A nanobody against the ComK regulator YlbF/YmcA

How does a binder grip helices on which oily side chains sit right beside charged ones? It has to cover leucine, isoleucine and methionine while leaving lysine, arginine and glutamate with water or a polar partner. That is the problem posed by our target, the control of competence regulator ComK, YlbF/YmcA, from Caloramator.

The target sequence, possibly one domain of the protein: MDGHVSTIDLLEKAIRVISSPKVQENKELLEVKSEIERVLSEIKSAQETFMYSTDPDMIDYAIYKEKAEFARLSYLFKVAKRINNIVNY

The starting nanobody: DVQLVESGGGLVQPGGSLRLSCAASGRTLSRATFGWFRQAPGKEREFVVAIFHPGITYDAVSLEGRFTISRDNAKNTVYLQINSLRPEDTAVYYCASTPFVPSLSIESESWAKYWGQGTLVTVSS

Structure prediction before any mutation:
């Protein structure tokens, strides 16, 4: 299992990112933070769809969407780490 | 369809401790987010601390770690432990929740879908 970063860990990191005060950051990092906010919104939307849907196909859709958005979140943290390594030199 | 009821407020002395409770009823998910906010007289309501997913917490840095949130899923109850009480902690304390992942800053009120009516904590000198 290449699941060293759990969805719980990803959520905590994402929530801390969107909740931290904005400081002078480069434009690329601000764009990644904006994308993280959008991904969290999509995860919330998928959870709402799962909770309120009665159609099995819509429930399946919601499950797969949530998983896909977590993969995108994991990718965004890799991008952010790469940017930080470049900027901090 | 979630109801939140706070309790445990009252009059306490500076330096004391108090534990507030927030009993949740209705349709509550194990991964719901709960938080505590407070409103002192004449001031805007402010964030205190939140818990999301088992054991993950976020607290306001300005409160110096004196506020600890915990959750008992079996009792469907969230607690706020307040230590080293100061007169400026005098406020109405509110419990808040959302059944979904927060997609807005946790320190903002905007993520909260359900609110309790509040419980008054008075710290007298």
């Amino acid at each position: 299992m290449d699941g060293h970063v759990s969805t719980i860990d990803l959520l905590e990191k994402a929530i801390r990112v969107i909740s931290s005060p904005k400081v002078q950051e480069n434009k690329e990092l601000l764009e990644v933070k904006s994308e993280i906010e959008r991904v969290l919104s999509e995860i919330k939307s998928a959870q709402e769809t799962f909770m309120y849907s009665t159609d099995p196909d819509m429930i399946d859709y919601a499950i797969y969407k949530e998983k896909a958005e977590f993969a995108r979140l994991s990718y965004l943290f890799k991008v952010a780490k790469r940017i930080n390594n470049i900027v901090n030199y | 369809d979630v109801q939140l009821v706070e309790s445990g407020g009252g009059l306490v002395q500076p330096g004391g401790s108090l534990r507030l409770s927030c009993a949740a009823s209705g349709r509550t998910l194990s991964r719901a987010t709960f938080g505590w906010f407070r409103q002192a007289p004449g001031k805007e309501r402010e964030f205190v601390v939140a818990i999301f997913h088992p054991g993950i917490t976020y607290d306001a840095v300005s409160l110096e770690g004196r506020f600890t949130i915990s959750r008992d899923n079996a009792k469907n109850t969230v607690y706020l432990q307040i230590n080293s009480l100061r007169p400026e902690d005098t406020a109405v304390y509110y419990c808040a929740s959302t059944p979904f992942v927060p997609s807005l800053s946790i320190e903002s009120e905007s993520w909260a879908k359900y609110w309790g009516q509040g419980t008054l904590v008075t710290v007298s000198s």

All structures and outcomes here are computed predictions, so experiments might tell a different story. Numbering is sequential along each chain, with no antibody scheme. At the outset, the binder's CDR2 lies along the target helix spanning I8 to S19, and CDR3 bridges from there to the stretch from L40 to Y52. This design is our initial running best.

We begin with T28W in CDR1 and S103T in CDR3, a pair predicted to be very harmful to binding. Originally, T28 makes no lasting contact, while S103 rests against target L40, S41 and K44. The mutant cannot be placed reliably, so contacts offer no explanation.

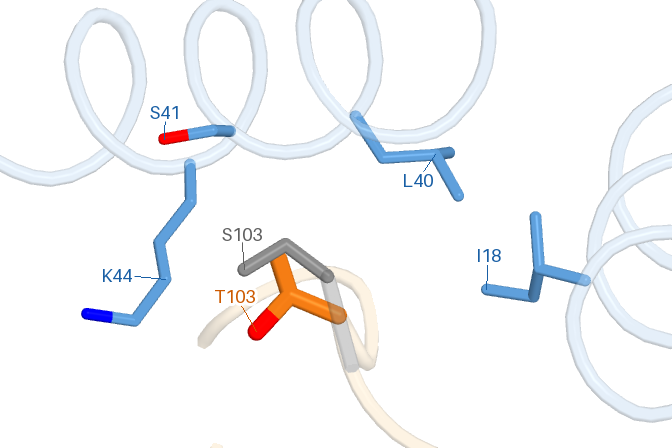
S103T near target L40, S41 and K44, with the old side chain gray, the new one orange and target residues blue. Each close-up shows one of several predicted models, with close polar atoms joined by dashes; the text counts only contacts that most of the models share.

With F100L and L104I, both in CDR3, the modelled complex is less tight than the running best. F100 covers target Q47, E48, M51 and Y52. Leucine reaches K44 but gives up M51 and Y52, although binder P99 picks up M51. Either residue at 104 only grazes target I18, so the lost ring is the likelier cause.

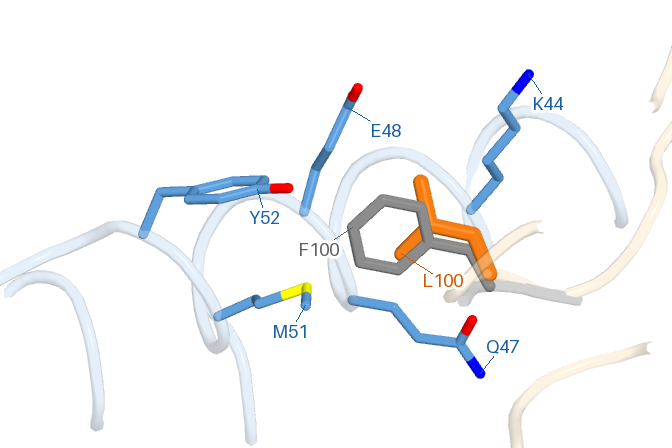
F100L beside target K44, Q47, E48, M51 and Y52.

For R31D in CDR1, the prediction is a large loss of affinity. R31 has no steady partner, and the mutant's placement is uncertain. Reversing the charge near target E66 might cause repulsion, but that is an inference.

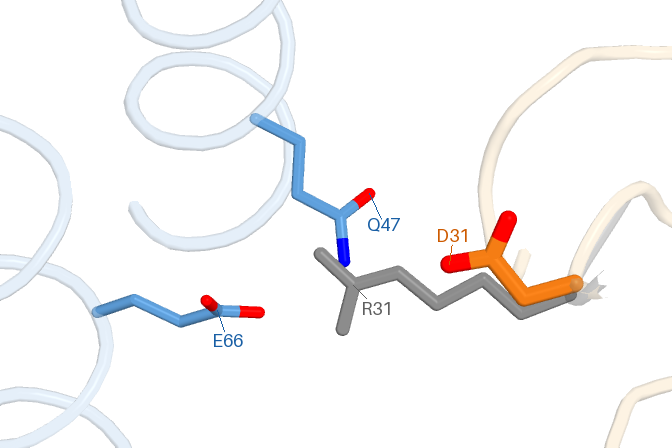
R31D laid onto the earlier pose, near target Q47 and E66.

The set T28W, V101F and S103T falls far below the running best in computed binding. V101, in CDR3, nestles among target L11, I43, K44 and Q47, with a backbone hydrogen bond to Q47. No dependable arrangement emerges for the mutant, and we cannot single out a mutation.

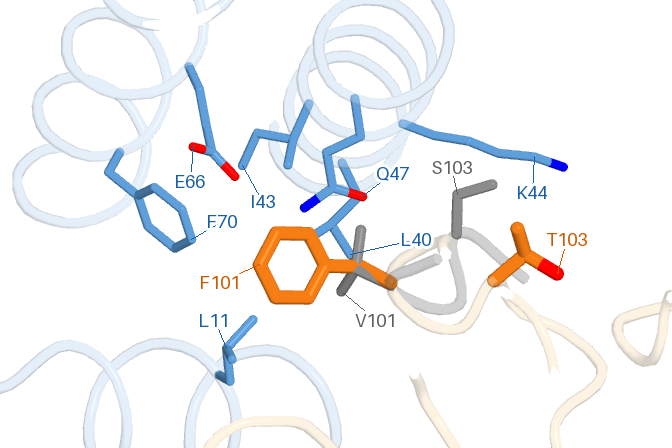
V101F and S103T with target L11, L40, I43, K44 and Q47.

In the model, F100Y with S105W appears to compromise binding severely. The first adds a hydroxyl to a contacting ring, and the second puts a bulky indole where serine meets target S19. Crowding is plausible, but there is no trustworthy structure to confirm it.

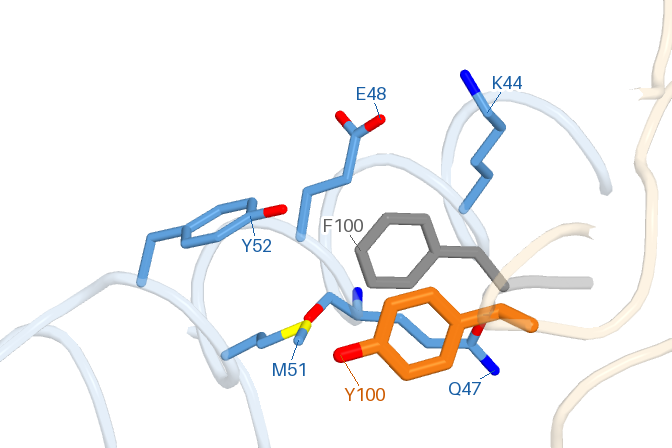
F100Y laid onto the earlier pose, beside target Q47, E48, M51 and Y52.

T28W with V101F is predicted to do great harm to binding. Again the mutant finds no clear position on the target, so keeping serine at binder position 103 does not rescue these enlargements.

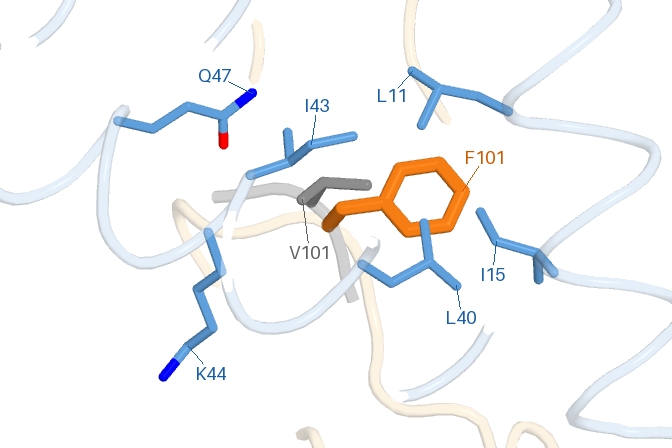
V101F laid onto the earlier pose, among target L11, L40, I43 and K44.

The mutant carrying H53M and S103Q is expected to bind less tightly than the running best. H53, in CDR2, normally leans on target I8, and S103 lies close against the other helical stretch. Long, flexible replacements may fit poorly, though their contacts remain unresolved.

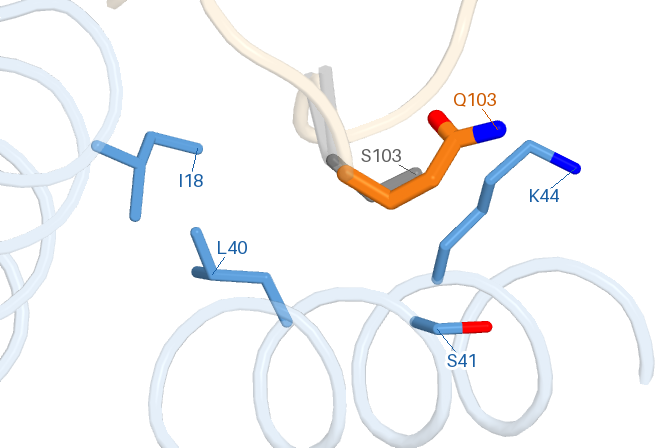
S103Q near target I18, L40, S41 and K44.

For F100M with L104V, the predicted outcome is a steep loss of affinity. The mutant has no reliable placement. As with leucine, removing the flat ring from target M51 and Y52 may be costly, but position 104 again changes alongside it.

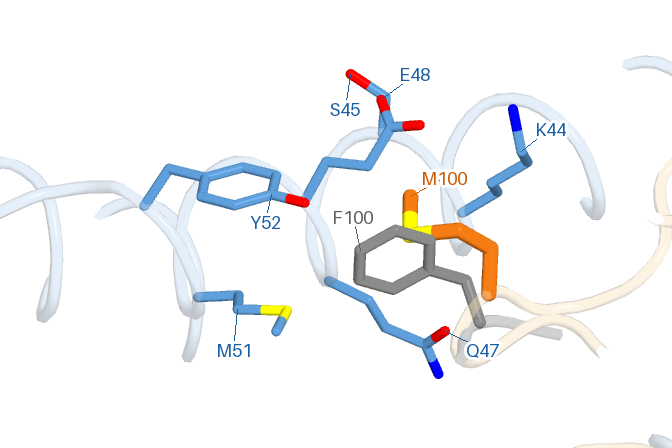
F100M laid onto the earlier pose, beside target Q47, E48, M51 and Y52.

The set T28W, S103T and S110K roughly matches the running best in modelled binding. W28 now reaches target F50 and M51, T103 keeps serine's neighbours, and binder F100 adds target K44. Position 110, in CDR3, has no steady contact before or after, so why this fares better than T28W and S103T alone is unclear. We keep the starting design.

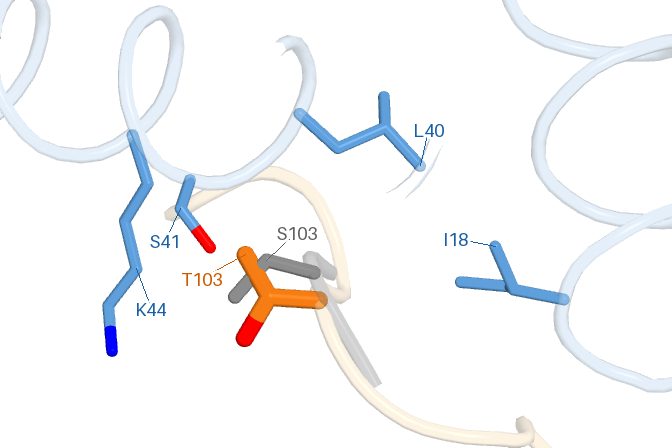
S103T beside target I18, L40, S41 and K44.

By the calculation, T28W, S103T and L104I together appear to boost binding, and this becomes the running best. W28 covers target M51, which threonine did not reach. T103 stays against target L40, S41 and K44, and binder F100 also gains K44. I104, like leucine, merely brushes target I18. Yet L104I is all that separates this mutant from the first, so perhaps its branching near the backbone helps shape the loop.

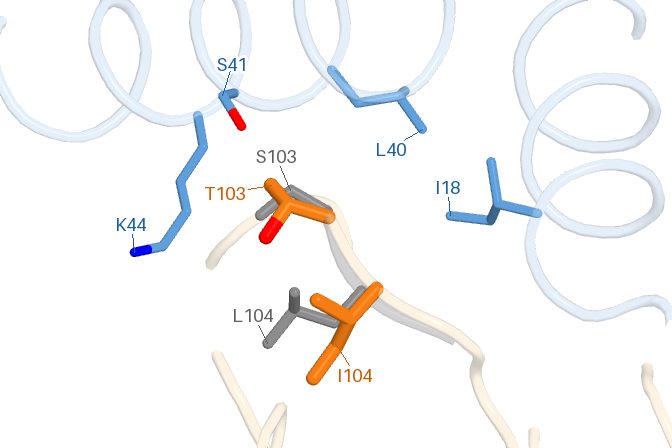
S103T and L104I with target I18, L40, S41 and K44.

On that background, W28Y with Y58F is predicted to benefit binding, and both carry forward. Tyrosine at 28 keeps target M51. In CDR2, position 58 sheds its hydroxyl and trades target S19 for I15 while retaining R16, a sensible move for a less polar ring. The gain comes even though binder R31 loses a salt bridge to target E66, and binder F52 and I56 let go of target E12 and I8, respectively. Either mutation could be responsible.

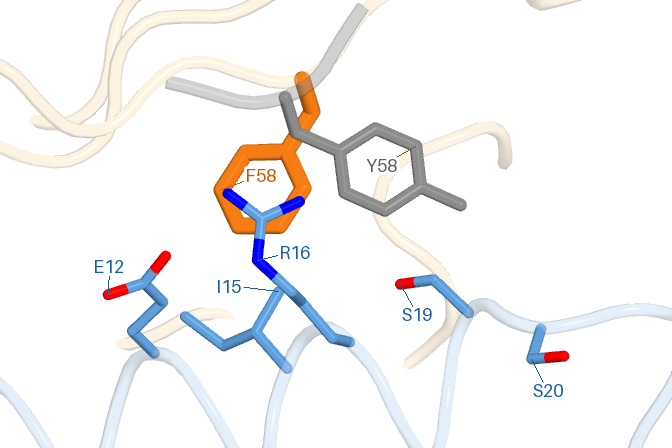
Y58F near target E12, I15, R16 and S19.

With V101I and I104L, the computed complex is looser than the running best. I101 trades target Q47 for L40, and its backbone hydrogen bond moves to K44. Binder T98 and P99 also bond to K44, and Y28 gains target Y52. However, binder P99 leaves target M51, and F100 leaves target K44 and Y52. Position 104 stays peripheral, but undoing its isoleucine could contribute to the loss.

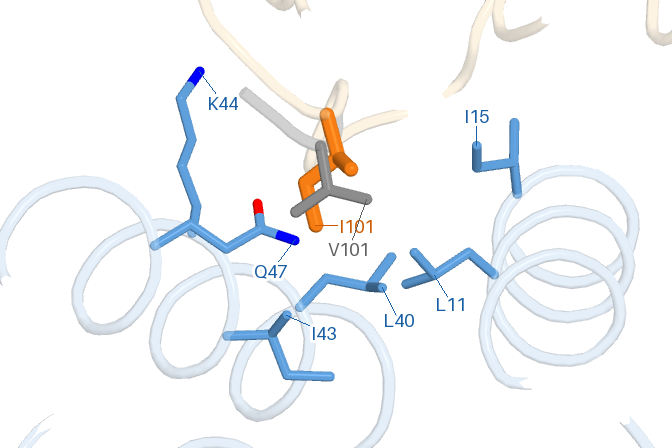
V101I among target L11, L40, I43, K44 and Q47.

For V101F alone, the prediction is a gain of affinity, giving a new running best. The ring lies against target L11, L40, I43 and K44, and its backbone bond switches from Q47 to K44. Binder Y28 gains target Y52, while R31 bonds to target Q47 and rests on M51. In exchange, binder F52, P99 and F100 lose target I15, M51 and Y52, respectively. Phenylalanine probably fills this oily hollow better than valine. Its earlier appearances, alongside T28W in the starting design, went badly, so the benefit seems to depend on context.

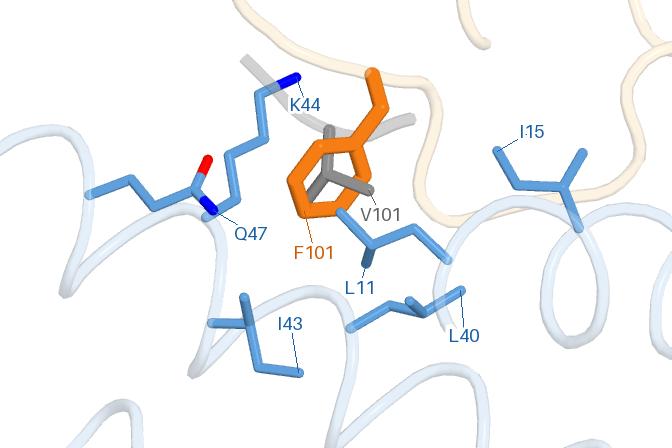
V101F among target L11, L40, I43, K44 and Q47.

The set F58Q, I104K and S105N greatly underperforms the running best in predicted binding. Q58 hydrogen bonds to target R16 but gives up the ring's packing on I15 and R16. K104 hardly meets the target, and N105 stays on target S19. Binder F52 shifts from target I8 to I15, and R31 loses its bond to target Q47. The new polar contact may not repay the lost packing.

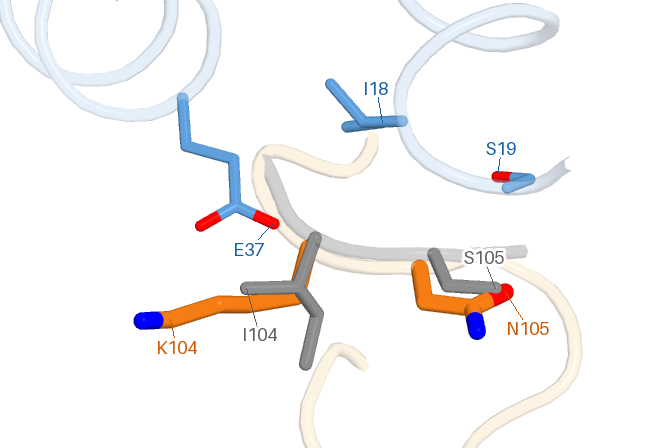
S105N and I104K near target I18, S19 and E37.

In the model, Y28W, F101Y and S105A appear to weaken binding. W28 adds a hydrogen bond to target Y52. Y101 bonds to target Q47 and the backbone of L40 and K44, but leaves I43, while A105 keeps target S19. Binder F52 regains target I15 as P102 loses it, and R31 releases target Q47. Extra hydrogen bonds need not help, perhaps because burying polar groups means stripping away their water.

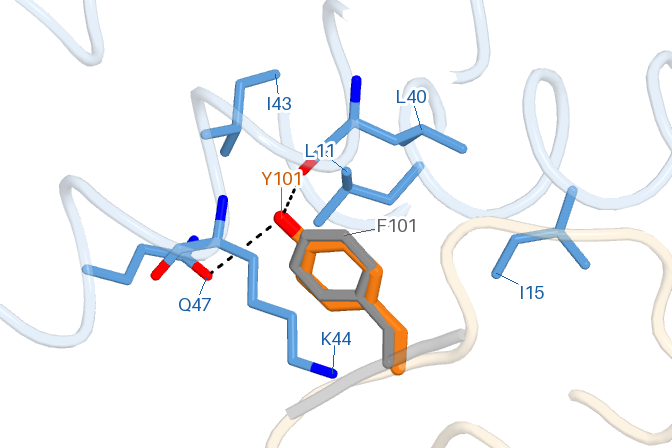
F101Y among target L11, L40, I43, K44 and Q47.

Y28V, F100L and T103I are predicted to be very damaging to binding. They remove the rings over target M51 and its neighbours, along with the hydroxyl beside target S41. Lost coverage is a reasonable guess, but the mutant cannot be positioned with confidence.

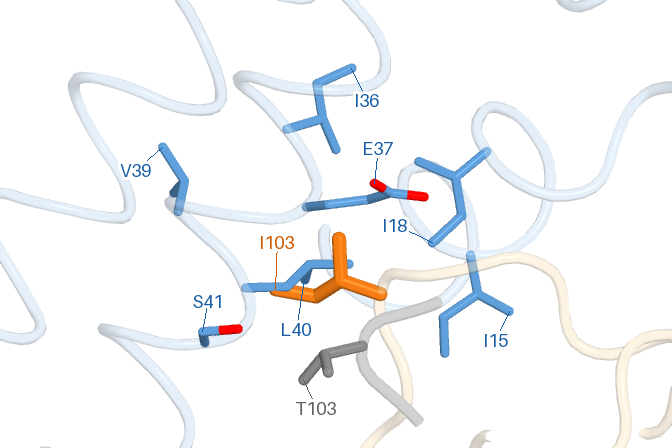
T103I laid onto the earlier pose, near target I18, E37, L40 and S41.

The overall best is therefore the design reached by the single mutation V101F. Relative to the start it carries T28Y, Y58F, V101F, S103T and L104I, and it is predicted to bind far better, through a confidently modelled interface.

Its sequence: DVQLVESGGGLVQPGGSLRLSCAASGRYLSRATFGWFRQAPGKEREFVVAIFHPGITFDAVSLEGRFTISRDNAKNTVYLQINSLRPEDTAVYYCASTPFFPTISIESESWAKYWGQGTLVTVSS

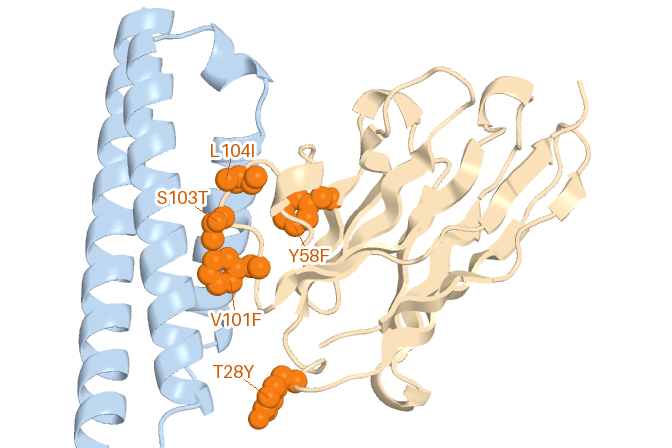
The final complex, with the target pale blue, the binder pale orange and side chains that differ from the start as orange spheres.

So what does this target want? The predictions favor aromatic rings on its nonpolar patches: binder F101 among target L11, L40, I43 and K44, F100 along the helix from K44 to M51, Y28 over M51 and Y52, and F58 against I15 and R16. They favor a compact threonine at binder position 103 together with isoleucine at 104, though neither is tested alone. Around these, binder F52 and H53 cover target I8, and hydrogen bonds secure target R16, S19, K44 and Q47.

The predictions argue against aspartate at binder position 31. Less directly, since these mutations come in groups, they discourage replacing F100, adding polarity at 58 or 101, and putting large side chains at 103 or 105. Above all, they favor judging each side chain with its neighbours, because the same mutation can accompany a loss in one background and bring a gain in another.